A solitary histidine juts into the middle of this interface from a loop of the target, a bacterial DUF5615 domain-containing protein. The site also includes a proline, a tryptophan and several charged side chains, and the design facing it is a helical minibinder of 86 residues.

Target sequence: MRFKTDENLHPELAEFLRENGHDALTVWDQGLRGRADSDLAAACRSERRAMVTLDVGFADIRTYTPKQFAGLVVLRVTNQSRQSILPVAAQILNLLKSEPLIGQLWVVEDSNVRVREG

Starting design: MTAEELIKRIEGSAALRKRGAEKILAERGESFARRGQNPYYAFEYMVRVAAEEEGIEASDDEVSDLAMEIFQLARKDPELLRKLLQ

In silico complex, binder last:
């Protein structure tokens, strides 16, 4: 699956996704840092990449309609230590084995994954 | 070592900054291209070198966590980012 991870995320999250056979880019990889949220959302739609972000604003389905995206993954983690981020990445991969992400909003917490739709 | 101490050390050592940049350039393939775009990796290497120079044993997790702290401060402060990578 194709992903774009936000600029403030630990880059090893994208590396973990790539090591597991996914096409993951960071905002840094594309020189998109500092862009407005709407610009980042437009890039994800045009590139057909699921967005992975810490910004809870992307969980507002009235602003960012999940059906218009290849997927929206909003992380709600305590911190970005390696010990916190890599298990979250593993949870995303495990859920992908059994649940669709395309057109969906996932809210992923430290030890839990929740699928959210409007 | 704290992220503040490491920032001051990196700012004061052109040799350390040069080694961080050279480490990224010495890698090969697709990982090299991506690692060169994100300053986290240069910070990770600088932290590892600084720990070695101090004689401090630091785990991969400890190095990563310190590098991430520096990265979060630098990405919010373009002046600091420039100083640490030049």
């Amino acid at each position: 699956m194709r992903f774009k991870t936000d600029e403030n995320l630990h880059p090893e999250l994208a590396e973990f996704l790539r090591e597991n056979g996914h096409d993951a880019l960071t905002v840094w990889d594309q020189g998109l840092r500092g862009r407005a949220d709407s610009d980042l959302a437009a890039a994800c739609r045009s590139e057909r990449r699921a967005m992975v972000t810490l910004d809870v604003g992307f969980a507002d389905i009235r602003t960012y309609t999940p059906k218009q995206f290849a997927g929206l993954v909003v992380l709600r983690v305590t911190n970005q230590s390696r010990q916190s981020i890599l298990p979250v990445a593993a949870q995303i991969l495990n859920l992908l084995k059994s649940e669709p992400l395309i057109g969906q909003l996932w809210v992923v917490e430290d030890s839990n994954v929740r699928v959210r739709e409007g | 070592m704290t992220a503040e101490e490491l920032i001051k050390r990196i700012e004061g050592s052109a040799a350390l900054r040069k080694r961080g940049a050279e480490k990224i350039l010495a890698e090969r393939g697709e990982s090299f291209a991506r690692r060169g775009q994100n300053p986290y990796y240069a910070f990770e290497y600088m932290v590892r070198v600084a720990a070695e120079e101090e004689g401090i044993e630091a785990s991969d997790d400890e190095v990563s966590d310190l590098a991430m702290e520096i990265f979060q401060l630098a990405r919010k402060d373009p002046e600091l980012l420039r100083k640490l990578l030049q």

All structures and outcomes here are computed, so "better" and "worse" reflect predictions about the interface, not measured affinities.

At the start, the binder's fourth and fifth helices make most of the contacts. Binder Tyr40, Ser64 and Met68 surround that histidine, target His10. Binder Asn38, Pro39, Phe71 and Arg75 gather around target Trp28, while binder Asp61 pairs with target Arg82.

## Variant 1: M68F

M68F, in the fifth helix, ranks better than the starting design. Methionine touches only target His10, whereas phenylalanine also reaches Leu9, Pro11 and Gln80, so the broad ring probably fills this surface more fully. Elsewhere, binder Gly36 gains a backbone hydrogen bond to target Asp29, and binder Arg35 and Tyr41 lose polar contacts with target Glu15. The change is carried forward.

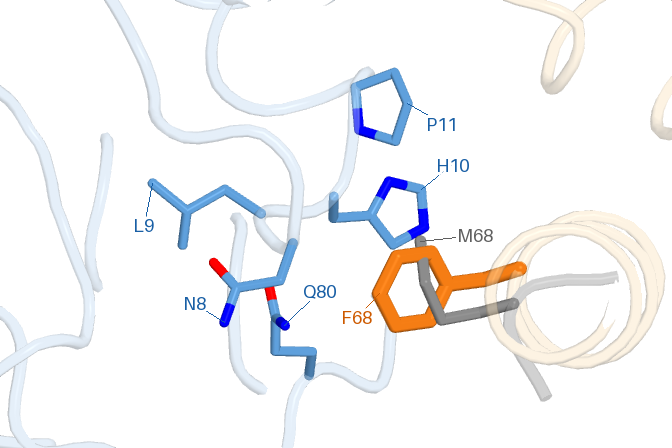
M68F is shown with the old side chain in gray, the new one in orange, and target Asn8, Leu9, His10, Pro11 and Gln80 in blue. These views use one predicted model apiece and draw its polar contacts as dashes; the description keeps to bonds found in a majority of the models.

## Variant 2: A15E

A15E, in the second helix, scores about level with the running best. Neither alanine nor glutamate keeps any contact with the target, which may be why the added charge matters little. Ala15 stays in the binder.

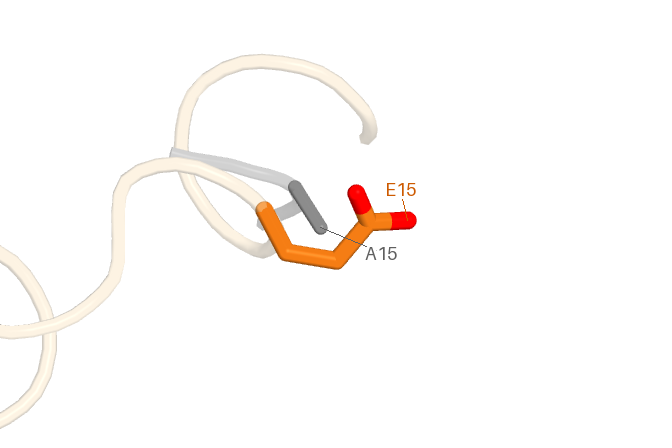
A15E is shown with no target residue near enough to draw.

## Variant 3: G36F

With G36F, in the loop before the fourth helix, predicted affinity is higher. Glycine's backbone hydrogen bond to target Asp29 gives way to a ring lying against target Arg18. Arginine's flat head and long stem suit an aromatic neighbour, and this packing seems to outweigh the lost bond. Phe36 joins Phe68 in the running best.

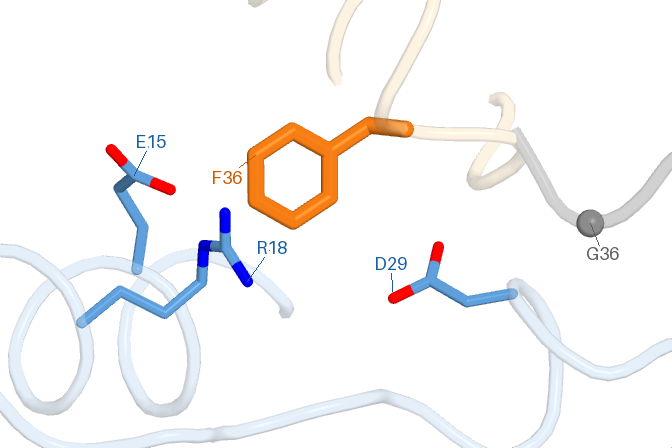
G36F appears with target Glu15, Arg18 and Asp29, the old binder overlaid on the new pose.

## Variant 4: F68S

F68S, back in the fifth helix, ranks far worse. Phenylalanine covers target His10, Pro11 and Gln80, but with serine the binder cannot be placed reliably, so there are no new contacts to read. A small polar side chain presumably leaves this patch uncovered. The binder keeps Phe68.

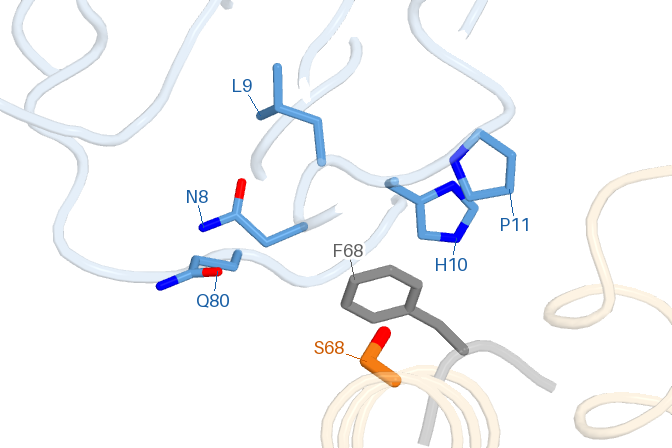
F68S is drawn beside target Asn8, Leu9, His10, Pro11 and Gln80.

## Variant 5: D61L

D61L, earlier in the same helix, makes a far poorer predicted binder. Aspartate forms a salt bridge with target Arg82 and a hydrogen bond with Gln83, while leucine merely rests against Arg82. Nonpolar contact apparently cannot replace those polar interactions, and the change is dropped.

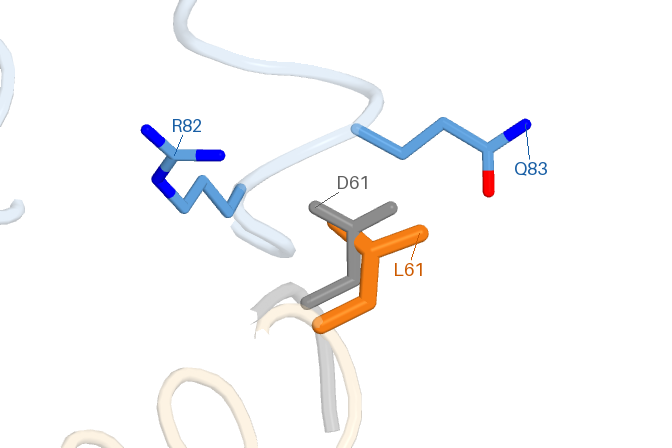
D61L is shown with target Arg82 and Gln83.

## Variant 6: Y40T

Y40T, in the fourth helix, scores far below the running best. Tyrosine lies across target His10, Pro11 and Glu12 and hydrogen-bonds to that glutamate. The threonine variant yields no dependable model of the complex. Threonine has a hydroxyl too, but probably lacks the reach and surface to do this job, so binder Tyr40 remains.

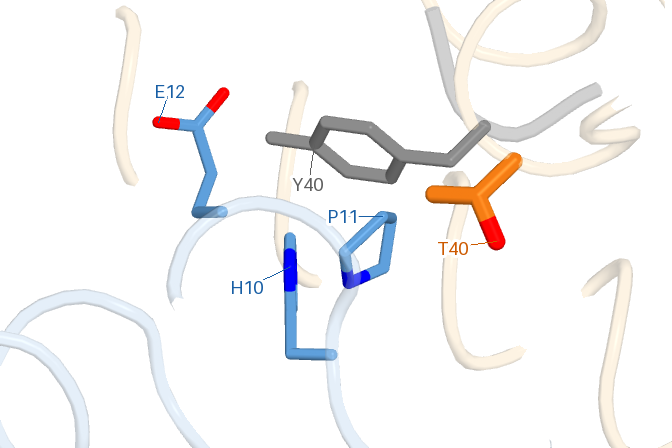
Y40T appears beside target His10, Pro11 and Glu12.

## Variant 7: S64N

Predicted affinity is much lower with S64N, in the fifth helix. Serine hydrogen-bonds to target His10 and Glu12 while touching Arg82. Asparagine keeps the Glu12 bond and the Arg82 contact but loses the bond to His10. The larger amide may not fit the geometry that the histidine requires, and the running best keeps its serine.

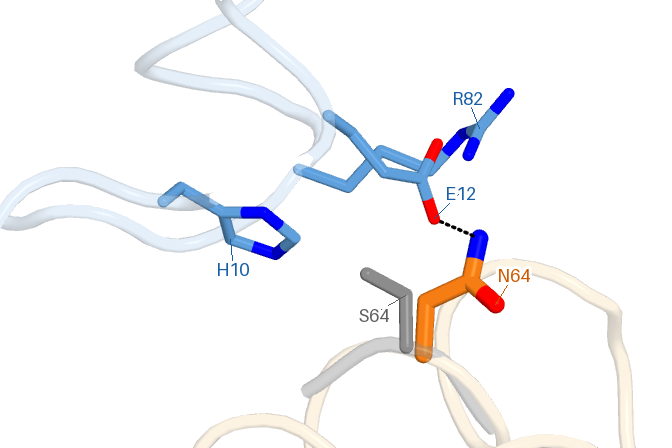
S64N is drawn with target His10, Glu12 and Arg82.

## Variant 8: F32Y

F32Y, in the third helix, is predicted to bind worse. Phenylalanine only grazes target Glu15, and tyrosine has no lasting target contact, so the contacts explain little. A more polar side chain might disturb the binder's own packing here. The change is not kept.

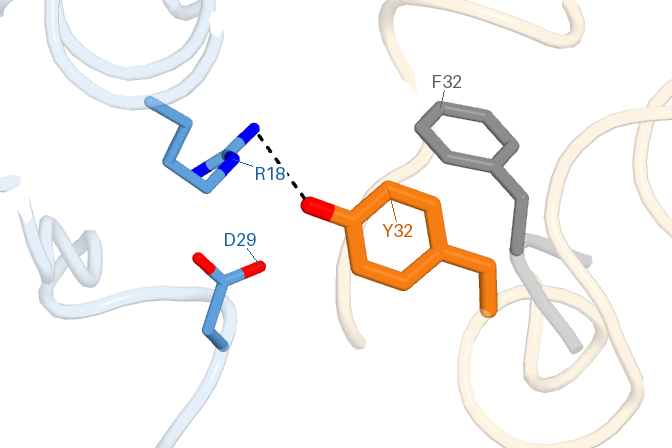
F32Y is shown with target Arg18 and Asp29, the old binder superimposed on the new pose.

## Variant 9: R35W

R35W, also in the third helix, leaves the ranking essentially unchanged. Arginine sits near the like charge of target Arg18, whereas tryptophan just brushes target Asp29. Removing that possible repulsion brings no evident net benefit, and the running best stands.

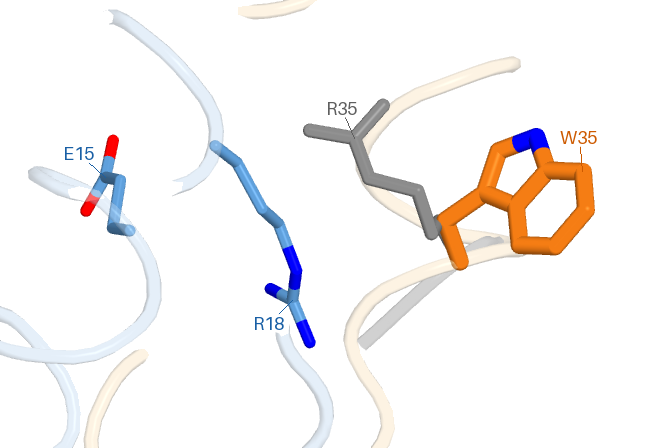
R35W appears with target Glu15 and Arg18.

## Variant 10: R28P

R28P, in the second helix, ranks worse. Arginine's salt bridge to target Glu15 disappears, proline makes no stable contact in its place, and binder Leu81 loses touch with target Trp28. Proline also tends to disrupt helices, so the cost could come from the lost charge pair, a distorted backbone or both. Binder Arg28 is retained.

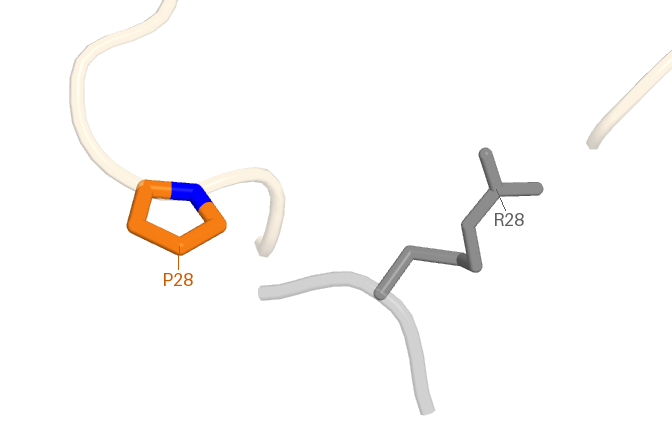
R28P is shown with the old binder overlaid on the new pose and no target residue within drawing range.

## Variant 11: F32N

F32N, in the third helix, gives a poorer predicted binder. Phenylalanine's faint contact with target Glu15 goes, as does the salt bridge from binder Arg28 to that glutamate, and asparagine finds no steady partner on the target. Since tyrosine also scores lower, a fully nonpolar ring may help hold this part of the binder in shape. Phe32 stays.

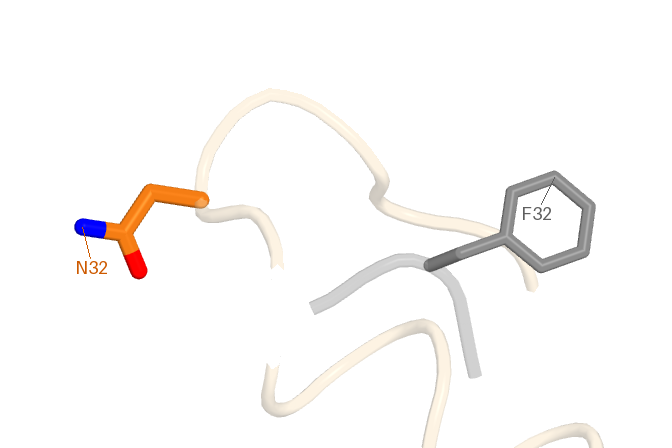
F32N is drawn with the old binder superimposed on the new pose and no target residue close enough to include.

## Variant 12: Q37G

Q37G, in the loop before the fourth helix, scores below the running best. With glutamine there is a backbone hydrogen bond to target Asp29, which dwindles to a glancing contact with glycine. Glycine's flexibility may loosen the loop conformation that supports the bond. The change is left behind.

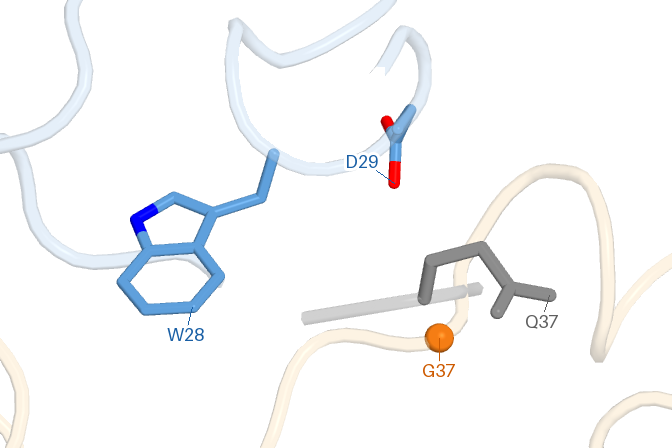
Q37G appears beside target Trp28 and Asp29.

## Variant 13: E44K

E44K, in the fourth helix, is predicted to bind better. Glutamate places a negative charge near target Glu12, whereas lysine forms a salt bridge with it. Turning repulsion into attraction is the likely benefit, perhaps helped by added packing of binder Tyr41 against target Glu15 and binder Asp61 against target Arg82. Lys44 is carried forward with Phe36 and Phe68.

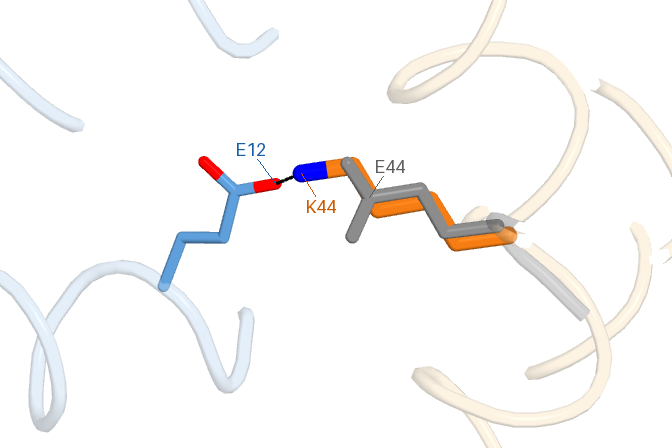
E44K is shown with target Glu12.

## Variant 14: Y40L

Y40L, in the same helix, ranks far below the new running best. Tyrosine spans target His10, Pro11 and Glu12, with a hydrogen bond to the last, but leucine leaves the binder's placement uncertain. Taken with threonine, this suggests that neither a short hydroxyl-bearing side chain nor aliphatic bulk can stand in for tyrosine, which is kept.

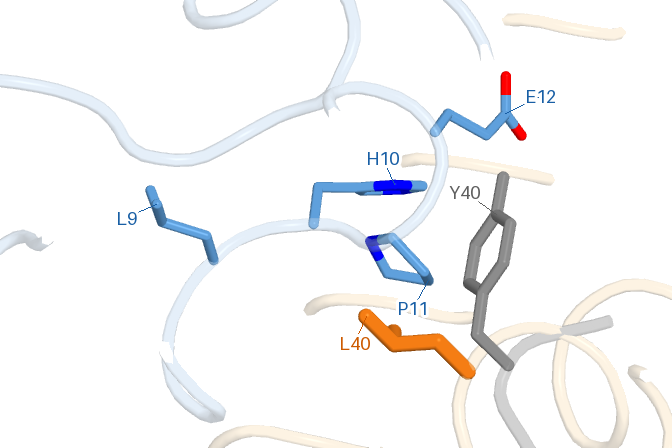
Y40L is drawn with target Leu9, His10, Pro11 and Glu12.

## Variant 15: Q72R

With Q72R, in the fifth helix, predicted affinity is lower. Glutamine lightly touches target Asn8 and Gln80, while arginine holds no target contact, and binder Phe68 loses its contact with target Leu9. The harm may be indirect, through the seating of that nearby ring. The binder keeps Gln72.

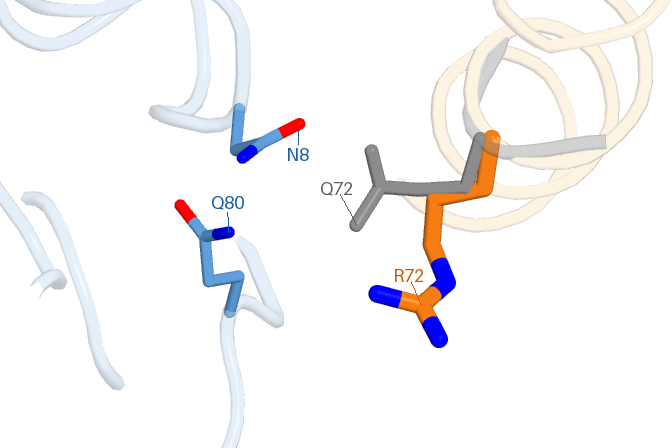
Q72R appears with target Asn8 and Gln80.

## Variant 16: S64D

S64D, also in the fifth helix, is predicted to bind far worse. Aspartate gains a salt bridge with target Arg82, but gives up serine's hydrogen bonds to target His10 and Glu12 and brings a like charge close to the latter. Asparagine and aspartate both lose the His10 bond, making that a plausible shared cause, with repulsion a possible extra cost here. The change is discarded.

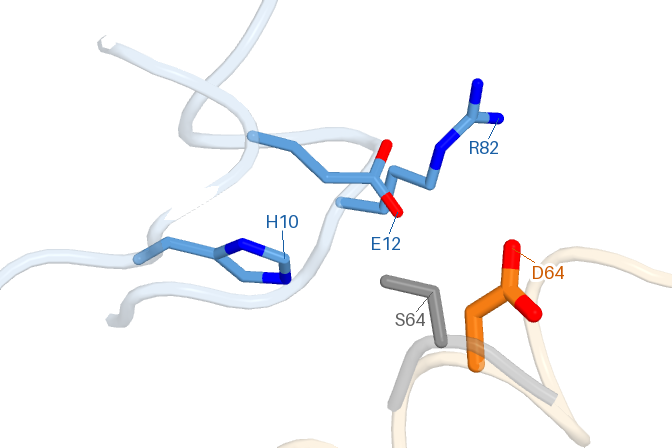
S64D is shown beside target His10, Glu12 and Arg82.

## The final design and what the target wants

The best design overall carries M68F, G36F and E44K. It ranks far better than the start, and its interface is predicted with confidence.

Final design: MTAEELIKRIEGSAALRKRGAEKILAERGESFARRFQNPYYAFKYMVRVAAEEEGIEASDDEVSDLAFEIFQLARKDPELLRKLLQ

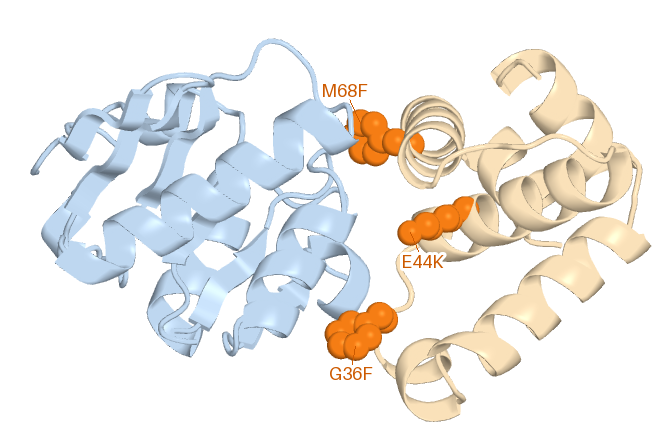
The whole final complex shows the target in pale blue and the binder in pale orange, with the side chains changed by G36F, E44K and M68F as orange spheres.

The predictions favor aromatic cover over target His10 and Pro11, from tyrosine at binder position 40 and phenylalanine at 68, with a small serine at 64 hydrogen-bonding to target His10 and Glu12. They also favor phenylalanine at binder position 36, against target Arg18. Around this core they prefer complementary charges: binder Asp61 with target Arg82, binder Lys44 with target Glu12 and, less certainly, binder Arg28 with target Glu15. Binder Asn38, Pro39, Phe71, Arg75 and Leu81 surround target Trp28 in the model, though no variant tests them.

The changes to avoid most, by these predictions, are removing the rings at binder positions 40 and 68, enlarging Ser64 and making Asp61 nonpolar. Binder Phe32, Gln37 and Gln72 also look best left alone despite their modest contacts, and proline at 28 is disfavored. The predictions favor keeping acidic side chains away from target Glu12, even where one could also pair with target Arg82.